Reading the interface between an antibody and a Bacteroidales antitoxin

The binder covers a mostly helical surface on its target, a ribbon-helix-helix domain antitoxin from a Bacteroidales toxin-antitoxin system. Acidic and basic side chains share this surface with leucine, isoleucine and alanine. The structures here are modeled, so read every effect on binding as a prediction, not a measurement.

Target sequence: MGRNKFAQKEIDEISRLLRLKNAGNRKQQKEIRHELRVEYEFNISDFNEQGKAFGPDELRLALDRGAIEVLDDATIADMKAKRLRDKAHDEALRQRESPADATTDWQQVMKEWESWQARQPAKPAVSPEEPTA

Starting antibody Fv: VH: DVQLQESGPGLVKPSQSLSLTCTVTGYSITSDSNWNWIRQFPGNELEWMGYINDSGITYYNPSLKSRISITRDTSKNQFFLQLNPVTTEDTATYYCARQDIDYNLIDYWGQGTLVTVSA VL: DIKMTQSPSLMSASPGEKVTMTCSASSSVLMVYWYQQKPRSSPKPWIYLTSNLASGVPARFSGSGSGTSYSLTISSMEAEDAATYYCQQHKNQTITFGAGTKLEIK

A model of the two together, with the target as the first chain:
Amino acid sequence: MGRNKFAQKEIDEISRLLRLKNAGNRKQQKEIRHELRVEYEFNISDFNEQGKAFGPDELRLALDRGAIEVLDDATIADMKAKRLRDKAHDEALRQRESPADATTDWQQVMKEWESWQARQPAKPAVSPEEPTA
Amino acid sequence: DVQLQESGPGLVKPSQSLSLTCTVTGYSITSDSNWNWIRQFPGNELEWMGYINDSGITYYNPSLKSRISITRDTSKNQFFLQLNPVTTEDTATYYCARQDIDYNLIDYWGQGTLVTVSA
Amino acid sequence: DIKMTQSPSLMSASPGEKVTMTCSASSSVLMVYWYQQKPRSSPKPWIYLTSNLASGVPARFSGSGSGTSYSLTISSMEAEDAATYYCQQHKNQTITFGAGTKLEIK
Repeated sequence: MGRNKFAQKEIDEISRLLRLKNAGNRKQQKEIRHELRVEYEFNISDFNEQGKAFGPDELRLALDRGAIEVLDDATIADMKAKRLRDKAHDEALRQRESPADATTDWQQVMKEWESWQARQPAKPAVSPEEPTA
Repeated sequence: DVQLQESGPGLVKPSQSLSLTCTVTGYSITSDSNWNWIRQFPGNELEWMGYINDSGITYYNPSLKSRISITRDTSKNQFFLQLNPVTTEDTATYYCARQDIDYNLIDYWGQGTLVTVSA
Repeated sequence: DIKMTQSPSLMSASPGEKVTMTCSASSSVLMVYWYQQKPRSSPKPWIYLTSNLASGVPARFSGSGSGTSYSLTISSMEAEDAATYYCQQHKNQTITFGAGTKLEIK
């Protein structure tokens, strides 16, 4: 389950990527779907019920019916920070309960946080905390 | 038949403002496109400066963000560049260009206008 | 920002030679675009979506690549191909050009 709340400039970039996906070859389509999932946590399957090509028109329909909301940059930044903190907290709990089964590398969490921070227009509120004992 | 034409002063003094107009014919600037300013320095290096999209939203090169403004007048089918303040390092040929949104190709370029920044 | 590095900056080729020039991105991009420019002219669209020829571009041109590494190839050099070629990317709301490869006829 991906995000359903975005900043306007995120929606503009998602729309651009969706156009390129529909114009691209099979390999480019796969790469663009991956980019949408990784950089924007945008999963086409969350909004595309009919298995048709999902493009800017389908994105507009999702916006019109409220399945996707546009929020201000500060609210989105806070929500992203919370998602990263929640991931770090869940991994710390897994490490305490089943250390051998830990699936999230703290370095990877910090890499995702730093990448997200570099793209923000405003200072993020709180960085993820490294799990401790 | 899309045509773009740059216009504006060819000589600007340092610390002043550079203002250019792009006049678009054969296509509405409110139709699906990004409307770019791109400059070319005397050494032939190209620099993307920014664009204004069909909805009026602007995107700028981070290196210029404190000095650049791109605006439009849809009733005249024109878009504008302002760069303030300028230095001699801003001497370049300035292009306006249409970027198609289906493929993101910058397919129509103006002829370019040379702007010299000199005391 | 993603830096696009073109190599070589200058090259020469005789008629009939195969020409390959490269464009490297500082981090992964989805696709690149190529522009041809001759002296005293505006850049012209040449290749889009990495491998598609723009209208009017001769079939001897091709583009390829993925991730951080892209190339433009001319299968058999012709005198009219002498020009400067720029690669370009558009990712994360930012457009970046390479510095160009100047191709001369021998």

Binder residues are marked HC for heavy chain or LC for light chain, and unmarked residues belong to the target. Numbering runs sequentially along each chain, not by an antibody scheme. Each mutant is made from, and compared with, the best design so far, called the template.

LC Q93, in CDR-L3, hydrogen-bonds to the backbone of K9. Is the antibody a worse binder after LC Q93M?

Result: No, it is predicted to bind better, and this mutant becomes the template. The methionine lies against K9, E10 and E13, and HC I57 also meets K9, although LC N92 loses a backbone hydrogen bond to E13. Charged residues have nonpolar carbon stems, and a flexible methionine probably gains by covering them.

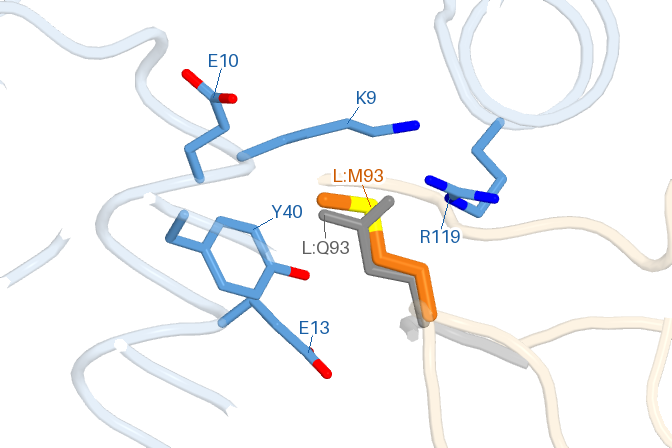
LC Q93M near K9, E10 and E13, with the old binder laid onto the new pose, the old side chain gray, the new one orange and target residues blue. In every panel, a dashed line is a polar contact in that particular model; the discussion ignores those that don't recur across predictions.

HC I101, in CDR-H3, rests against R19, and LC M31, in CDR-L1, against Q28. What is your call on HC I101Q with LC M31I: keep, cut, or indifferent?

Result: Keep; predicted binding improves, and both edits enter the template. HC Q101 stays against R19, while LC I31 contacts L20. Elsewhere, HC D32 gains a salt bridge to R19 and LC N92 bonds to E13 and Y40, as some contacts with K9 and E10 disappear. Pairing isoleucine with leucine plausibly buries nonpolar surface, but neither edit can be credited alone.

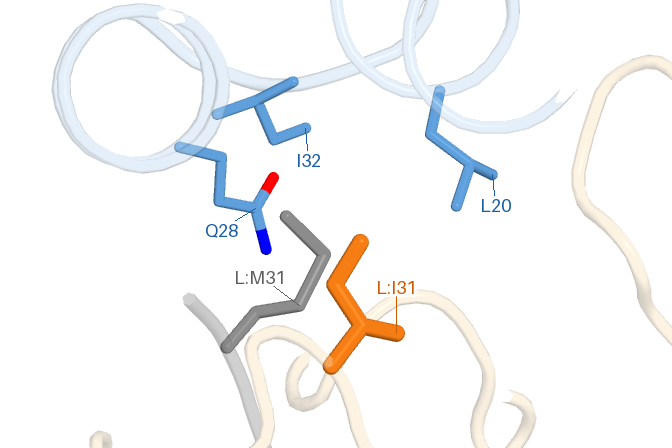
LC M31I with target residues L20, Q28 and I32.

HC N104, in CDR-H3, hydrogen-bonds to R16 and lies against both R16 and L20. LC L49, in CDR-L2, touches A23 and makes a backbone hydrogen bond to Q28. Would HC N104D with LC L49P leave the antibody binding any differently?

Result: Yes, far more weakly by prediction, so the template stands. The mutant cannot be placed reliably on the target, leaving no contacts to interpret. Aspartate may be costly to bury beside L20, even with an arginine nearby, and proline may distort the backbone that meets Q28.

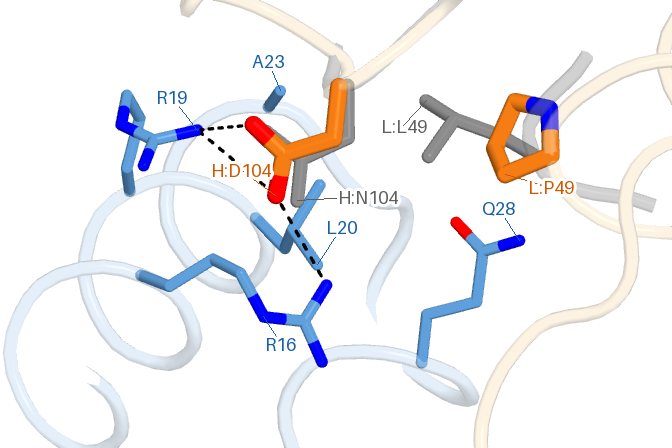
HC N104D and LC L49P with target residues R16, L20, A23 and Q28.

LC N92, in CDR-L3, makes a backbone hydrogen bond to E13 and also bonds to Y40. Does LC N92Q give a worse binder than the template?

Result: No, it is expected to bind about the same, and the edit is not carried forward. The longer amide only grazes E13 and E39, and LC M93 loses contacts too. New hydrogen bonds, from the HC T58 backbone to K9 and from LC S66 to K27, may offset those losses.

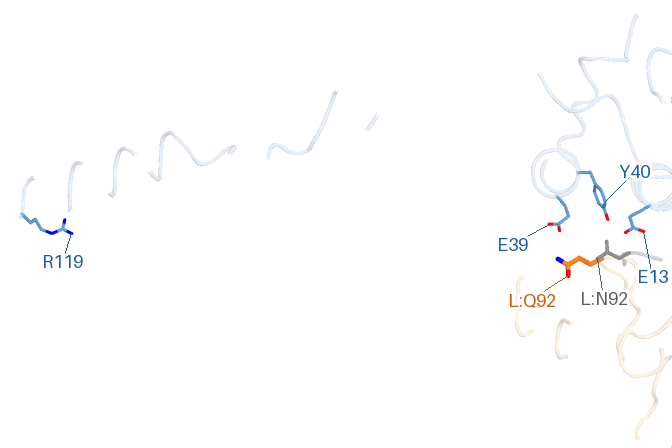
LC N92Q with target residues E13, E39 and Y40.

LC L49V shortens the CDR-L2 leucine that touches A23 and bonds through its backbone to Q28. Keep, cut, or indifferent?

Result: Cut; modeled binding worsens. Valine makes only faint contact with L20 and Q28, while HC N104 loses its packing with L20 and LC M93 its packing with R16. Valine is still nonpolar, but it seems to lack the reach or shape that lets leucine fit here.

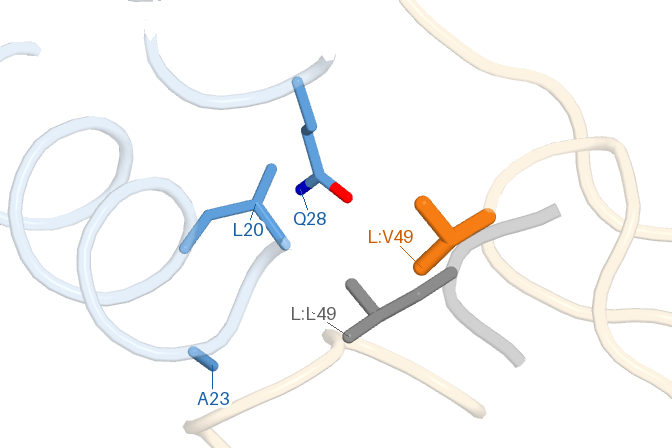
LC L49V with target residues L20, A23 and Q28.

HC D32, in CDR-H1, forms a salt bridge with R19, and LC T50, in CDR-L2, just brushes Q28. Would HC D32E with LC T50L change how the antibody binds?

Result: Yes, it is predicted to bind far more weakly, and both edits are dropped. The glutamate keeps the salt bridge, and the leucine still hardly reaches Q28. Packing is lost between LC L49 and A23 and between LC M93 and R16, but these modest changes do not readily explain so large a decline.

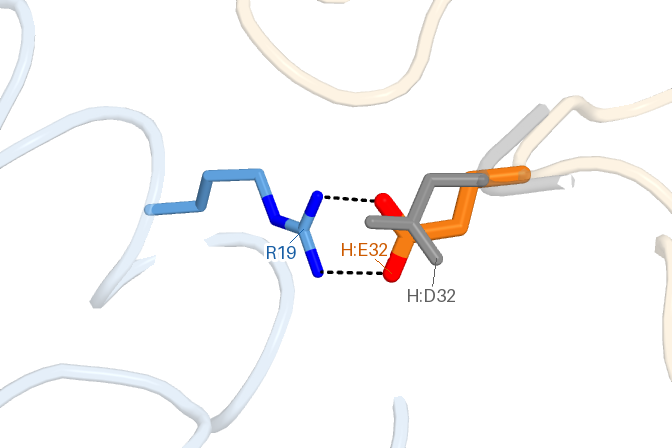
HC D32E with target residue R19.

In CDR-L3, LC H90 lies against R16 and bonds to it through the backbone. LC M93 now touches K9, D12, E13 and R16, with a backbone hydrogen bond to E13. Is the antibody a worse binder after LC H90E with LC M93Y?

Result: Yes, its computed binding is far worse, and the template is unchanged. LC E90 forms a salt bridge with R16, but LC Y93 covers only K9 and E13. HC N104 loses its hydrogen bond to R16 and HC D32 its bridge to R19, though HC Q101 gains a backbone bond to R19. The stiff ring may fit less well than methionine, or the glutamate may compete with HC N104 for R16. A new salt bridge does not guarantee a better interface.

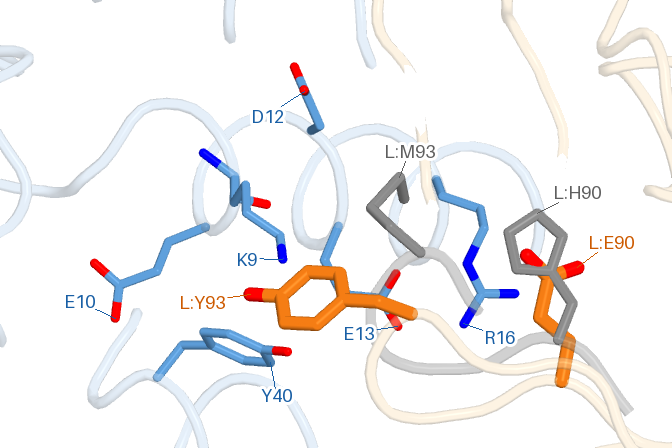
LC M93Y and LC H90E with target residues K9, D12, E13 and R16.

HC I52, in CDR-H2, has no consistent contact with the target, while LC H90 sits against R16. What is your call on HC I52T with LC H90R: keep, cut, or indifferent?

Result: Cut; predicted binding worsens greatly, and no dependable bound arrangement emerges. An arginine beside R16 would bring both bulk and like charge, which makes it a plausible culprit. An effect of the threonine on the shape of CDR-H2 cannot be excluded.

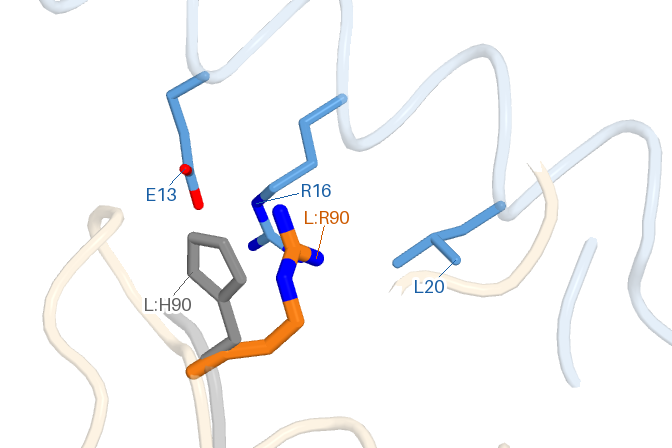
LC H90R near E13, R16 and L20, with the mutant laid onto the earlier design's pose.

HC N104Q lengthens the amide that meets R16 and L20, and LC H90G removes the ring lying against R16. Would the pair bind any differently from the template?

Result: Yes, more strongly by prediction, and this mutant becomes the template. HC Q104 hydrogen-bonds to both the side chain and the backbone of R16 while staying against R16 and L20. LC G90 retains the backbone bond to R16. The gain comes despite losing the HC D32 bridge to R19, the HC Y59 contact with K9 and the LC L30 contact with E31. Glycine may make room for the longer glutamine, although the edits are not tested separately.

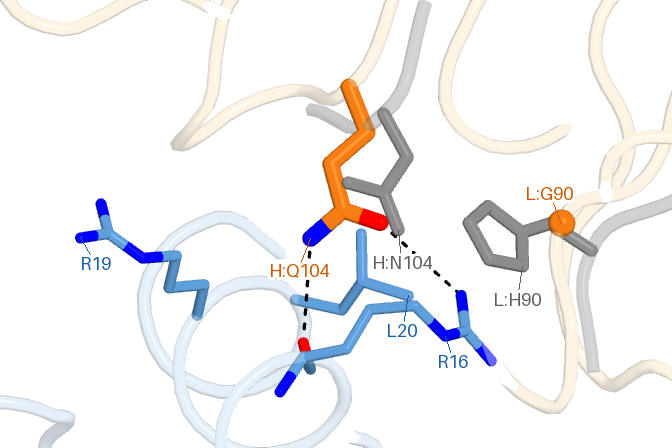
HC N104Q and LC H90G with target residues R16, R19 and L20.

LC L30, in CDR-L1, rests against E35, and LC K91, in CDR-L3, forms a salt bridge with that same glutamate. Does LC L30M with LC K91D make a worse binder?

Result: Yes, a far worse one in the model, so neither edit is kept. The methionine spreads across E31, I32 and E35. The aspartate makes a backbone bond to R16, but the E35 bridge is gone, as are the LC N92 bonds to E13 and Y40. Reversing the charge near E35 probably outweighs any benefit from the added packing.

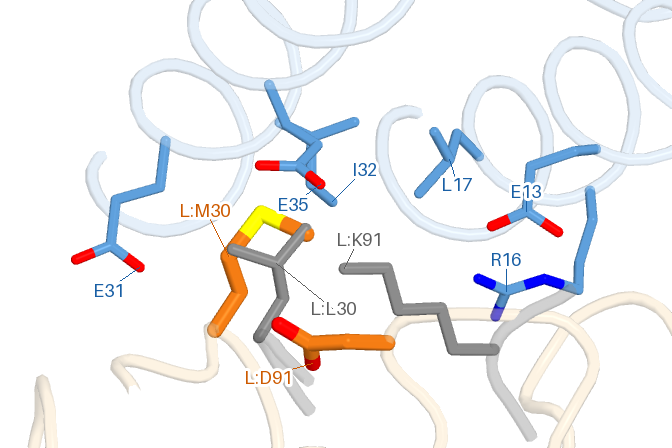
LC L30M and LC K91D with target residues R16, E31, I32 and E35.

HC D102, in CDR-H3, forms a salt bridge with R19. How would you call HC D102S: keep, cut, or indifferent?

Result: Indifferent; predicted binding is flat, and the template retains aspartate. Serine only skims R19, L20 and A23, while LC M93 gains a backbone bond to E13. The bridge may be worth little overall, as often happens when water can satisfy both charges nearly as well.

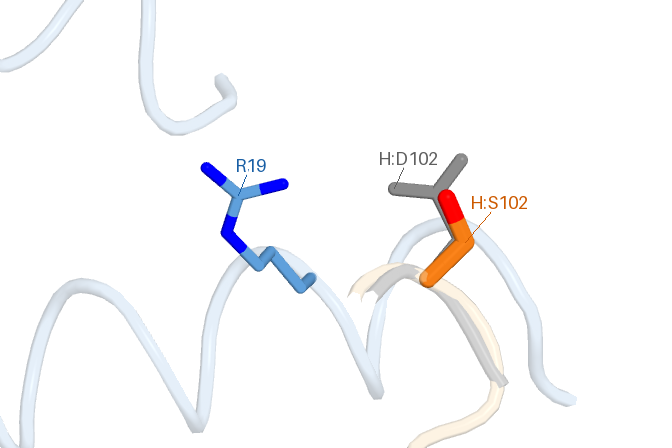
HC D102S with target residue R19.

LC G90 bonds through its backbone to R16, and LC N92 bonds to E13 and Y40. Would LC G90E with LC N92Q leave the antibody binding any differently?

Result: No, essentially no differently in the prediction, and the template stays. Both new residues preserve those bonds and add packing, the glutamate against R16 and the glutamine against E13. LC L30 and LC L49 gain contacts, and LC M93 trades R16 for E13. Glutamate is apparently tolerated at LC position 90 in this setting. That casts suspicion on the tyrosine in the earlier LC H90E and LC M93Y pair, though the template has since changed.

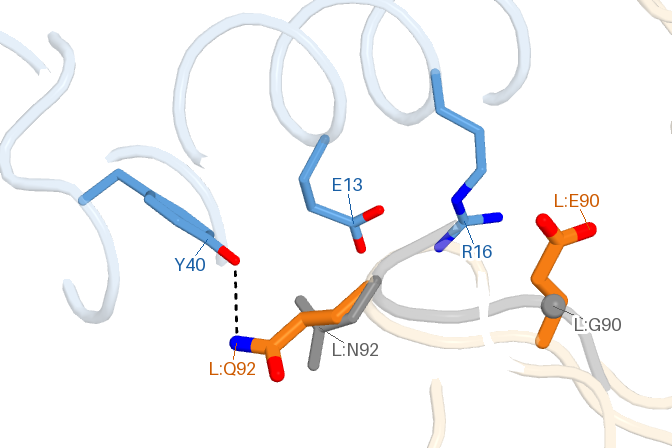
LC N92Q and LC G90E with target residues E13, R16 and Y40.

LC L30K puts a positive charge in place of the leucine lying against E35. Is this mutant a worse binder than the template?

Result: Yes, it is predicted to bind far worse and is discarded. Its position on the target is too uncertain to read contacts from. Although E31 and E35 are close, so are the nonpolar L17 and I32, and lysine may have to shed water here without finding a well-placed partner.

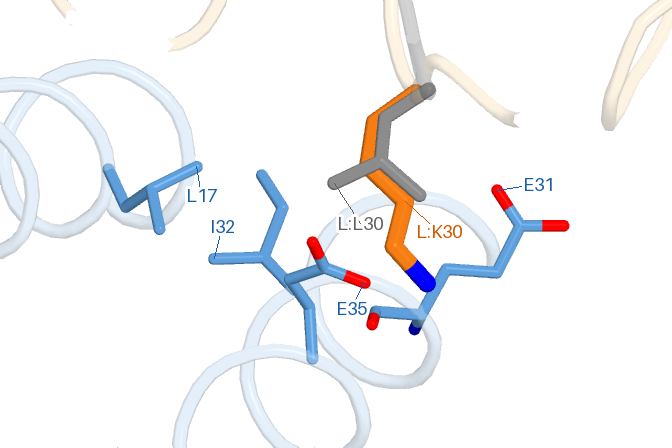
LC L30K near L17, E31, I32 and E35, with the mutant laid onto the earlier design's pose.

HC Q101 lies along R19, and LC Y33, in CDR-L1, makes only glancing contact with L20. Keep, cut, or indifferent for HC Q101Y with LC Y33S?

Result: Cut; computed binding worsens. HC Y101 still meets R19, LC S33 has no lasting target contact, and LC L30 picks up E31. These contacts leave the decline largely unexplained. One possibility is that the LC Y33 ring supports neighboring binder loops.

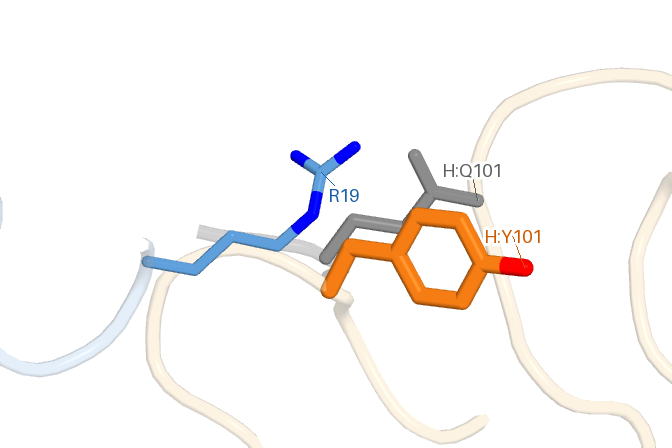
HC Q101Y with target residue R19.

LC K91Q replaces the lysine that bridges to E35 with a neutral amide. Would the antibody bind any differently?

Result: Yes, it is expected to bind more weakly, so lysine stays. Glutamine still hydrogen-bonds to E35, and LC L30 and LC M93 gain contacts, while HC K65 comes close to the like-charged K9. Together with the mutant carrying LC K91D, this single edit suggests that the positive charge facing E35 matters.

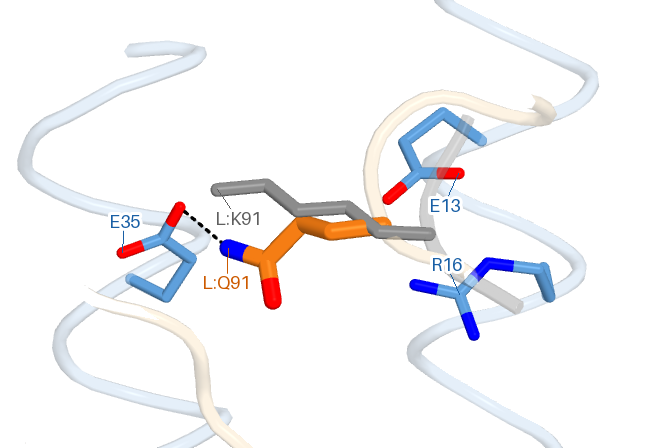
LC K91Q with target residues E13, R16 and E35.

HC D102 pairs with R19, and LC M93 lies against D12 and R16. Is the antibody a worse binder after HC D102E with LC M93Y?

Result: Yes, modeled binding is worse, and neither edit is carried forward. The glutamate loses the salt bridge and scarcely meets the target, while the tyrosine keeps D12 but loses R16. Since HC D102S gives up the same bridge without a predicted penalty, the tyrosine is the likelier cause, though it is not isolated.

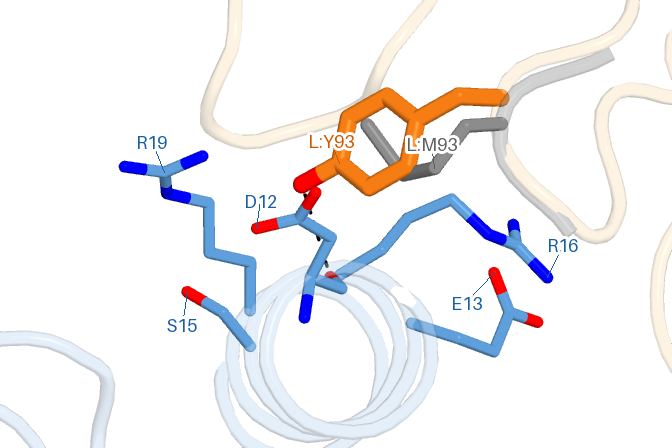
LC M93Y with target residues D12, E13 and R16.

LC L49F puts an aromatic ring in place of the leucine that touches A23 and bonds through its backbone to Q28. What is your call: keep, cut, or indifferent?

Result: Cut; predicted binding worsens. Phenylalanine contacts L20, A23, G24 and Q28, and LC L30 gains I32, but the backbone bond to Q28 disappears. Valine loses this bond too, which suggests that leucine has the size to reach A23 while leaving its backbone in position.

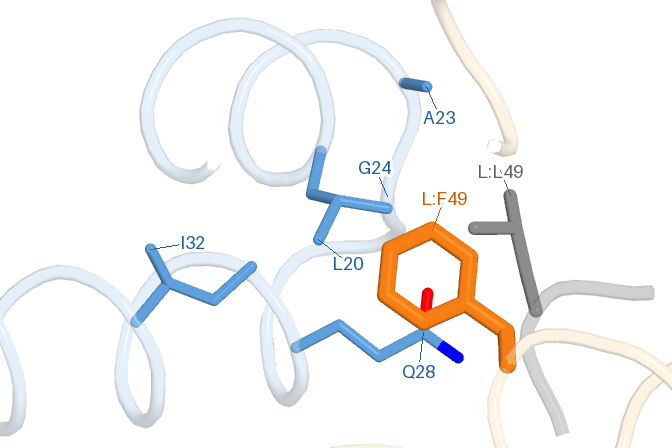
LC L49F with target residues L20, A23, G24 and Q28.

The best design overall carries HC I101Q, HC N104Q, LC M31I, LC H90G and LC Q93M. It is predicted to bind far better than the starting antibody, and its interface is modeled with confidence.

Final sequence: VH: DVQLQESGPGLVKPSQSLSLTCTVTGYSITSDSNWNWIRQFPGNELEWMGYINDSGITYYNPSLKSRISITRDTSKNQFFLQLNPVTTEDTATYYCARQDQDYQLIDYWGQGTLVTVSA VL: DIKMTQSPSLMSASPGEKVTMTCSASSSVLIVYWYQQKPRSSPKPWIYLTSNLASGVPARFSGSGSGTSYSLTISSMEAEDAATYYCQQGKNMTITFGAGTKLEIK

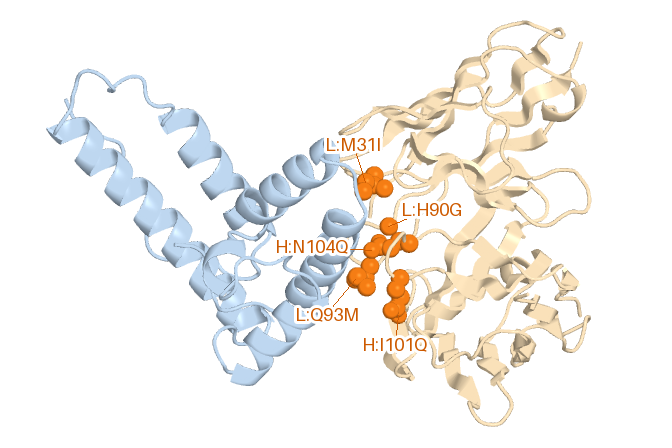
The whole final complex, with the target pale blue, the binder pale orange and side chains that differ from the start shown as orange spheres.

The predictions favor a binder that surrounds R16 with hydrogen bonds and covers the neighboring L20 and A23 with well-fitted nonpolar groups. At R16, that means glutamine at HC 104 together with glycine at LC 90, plus a flexible methionine at LC 93 lying across D12 and R16. At the nonpolar patch, it means leucine at LC 49, accompanied by LC I31 and HC Y103. At E35, it means a positive lysine at LC 91 beside a nonpolar leucine at LC 30. There is more latitude at HC 102, where serine does about as well as aspartate, and at LC 92, where either amide serves.

The predictions argue against removing the charge at LC 91, putting lysine at LC 30, or exchanging LC L49 for a smaller or bulkier residue. With less certainty, because they appear only in paired edits, they also disfavor tyrosine at LC 93, arginine at LC 90 and aspartate at HC 104. On this surface, a side chain's fit is a better guide to predicted binding than how many target residues it touches.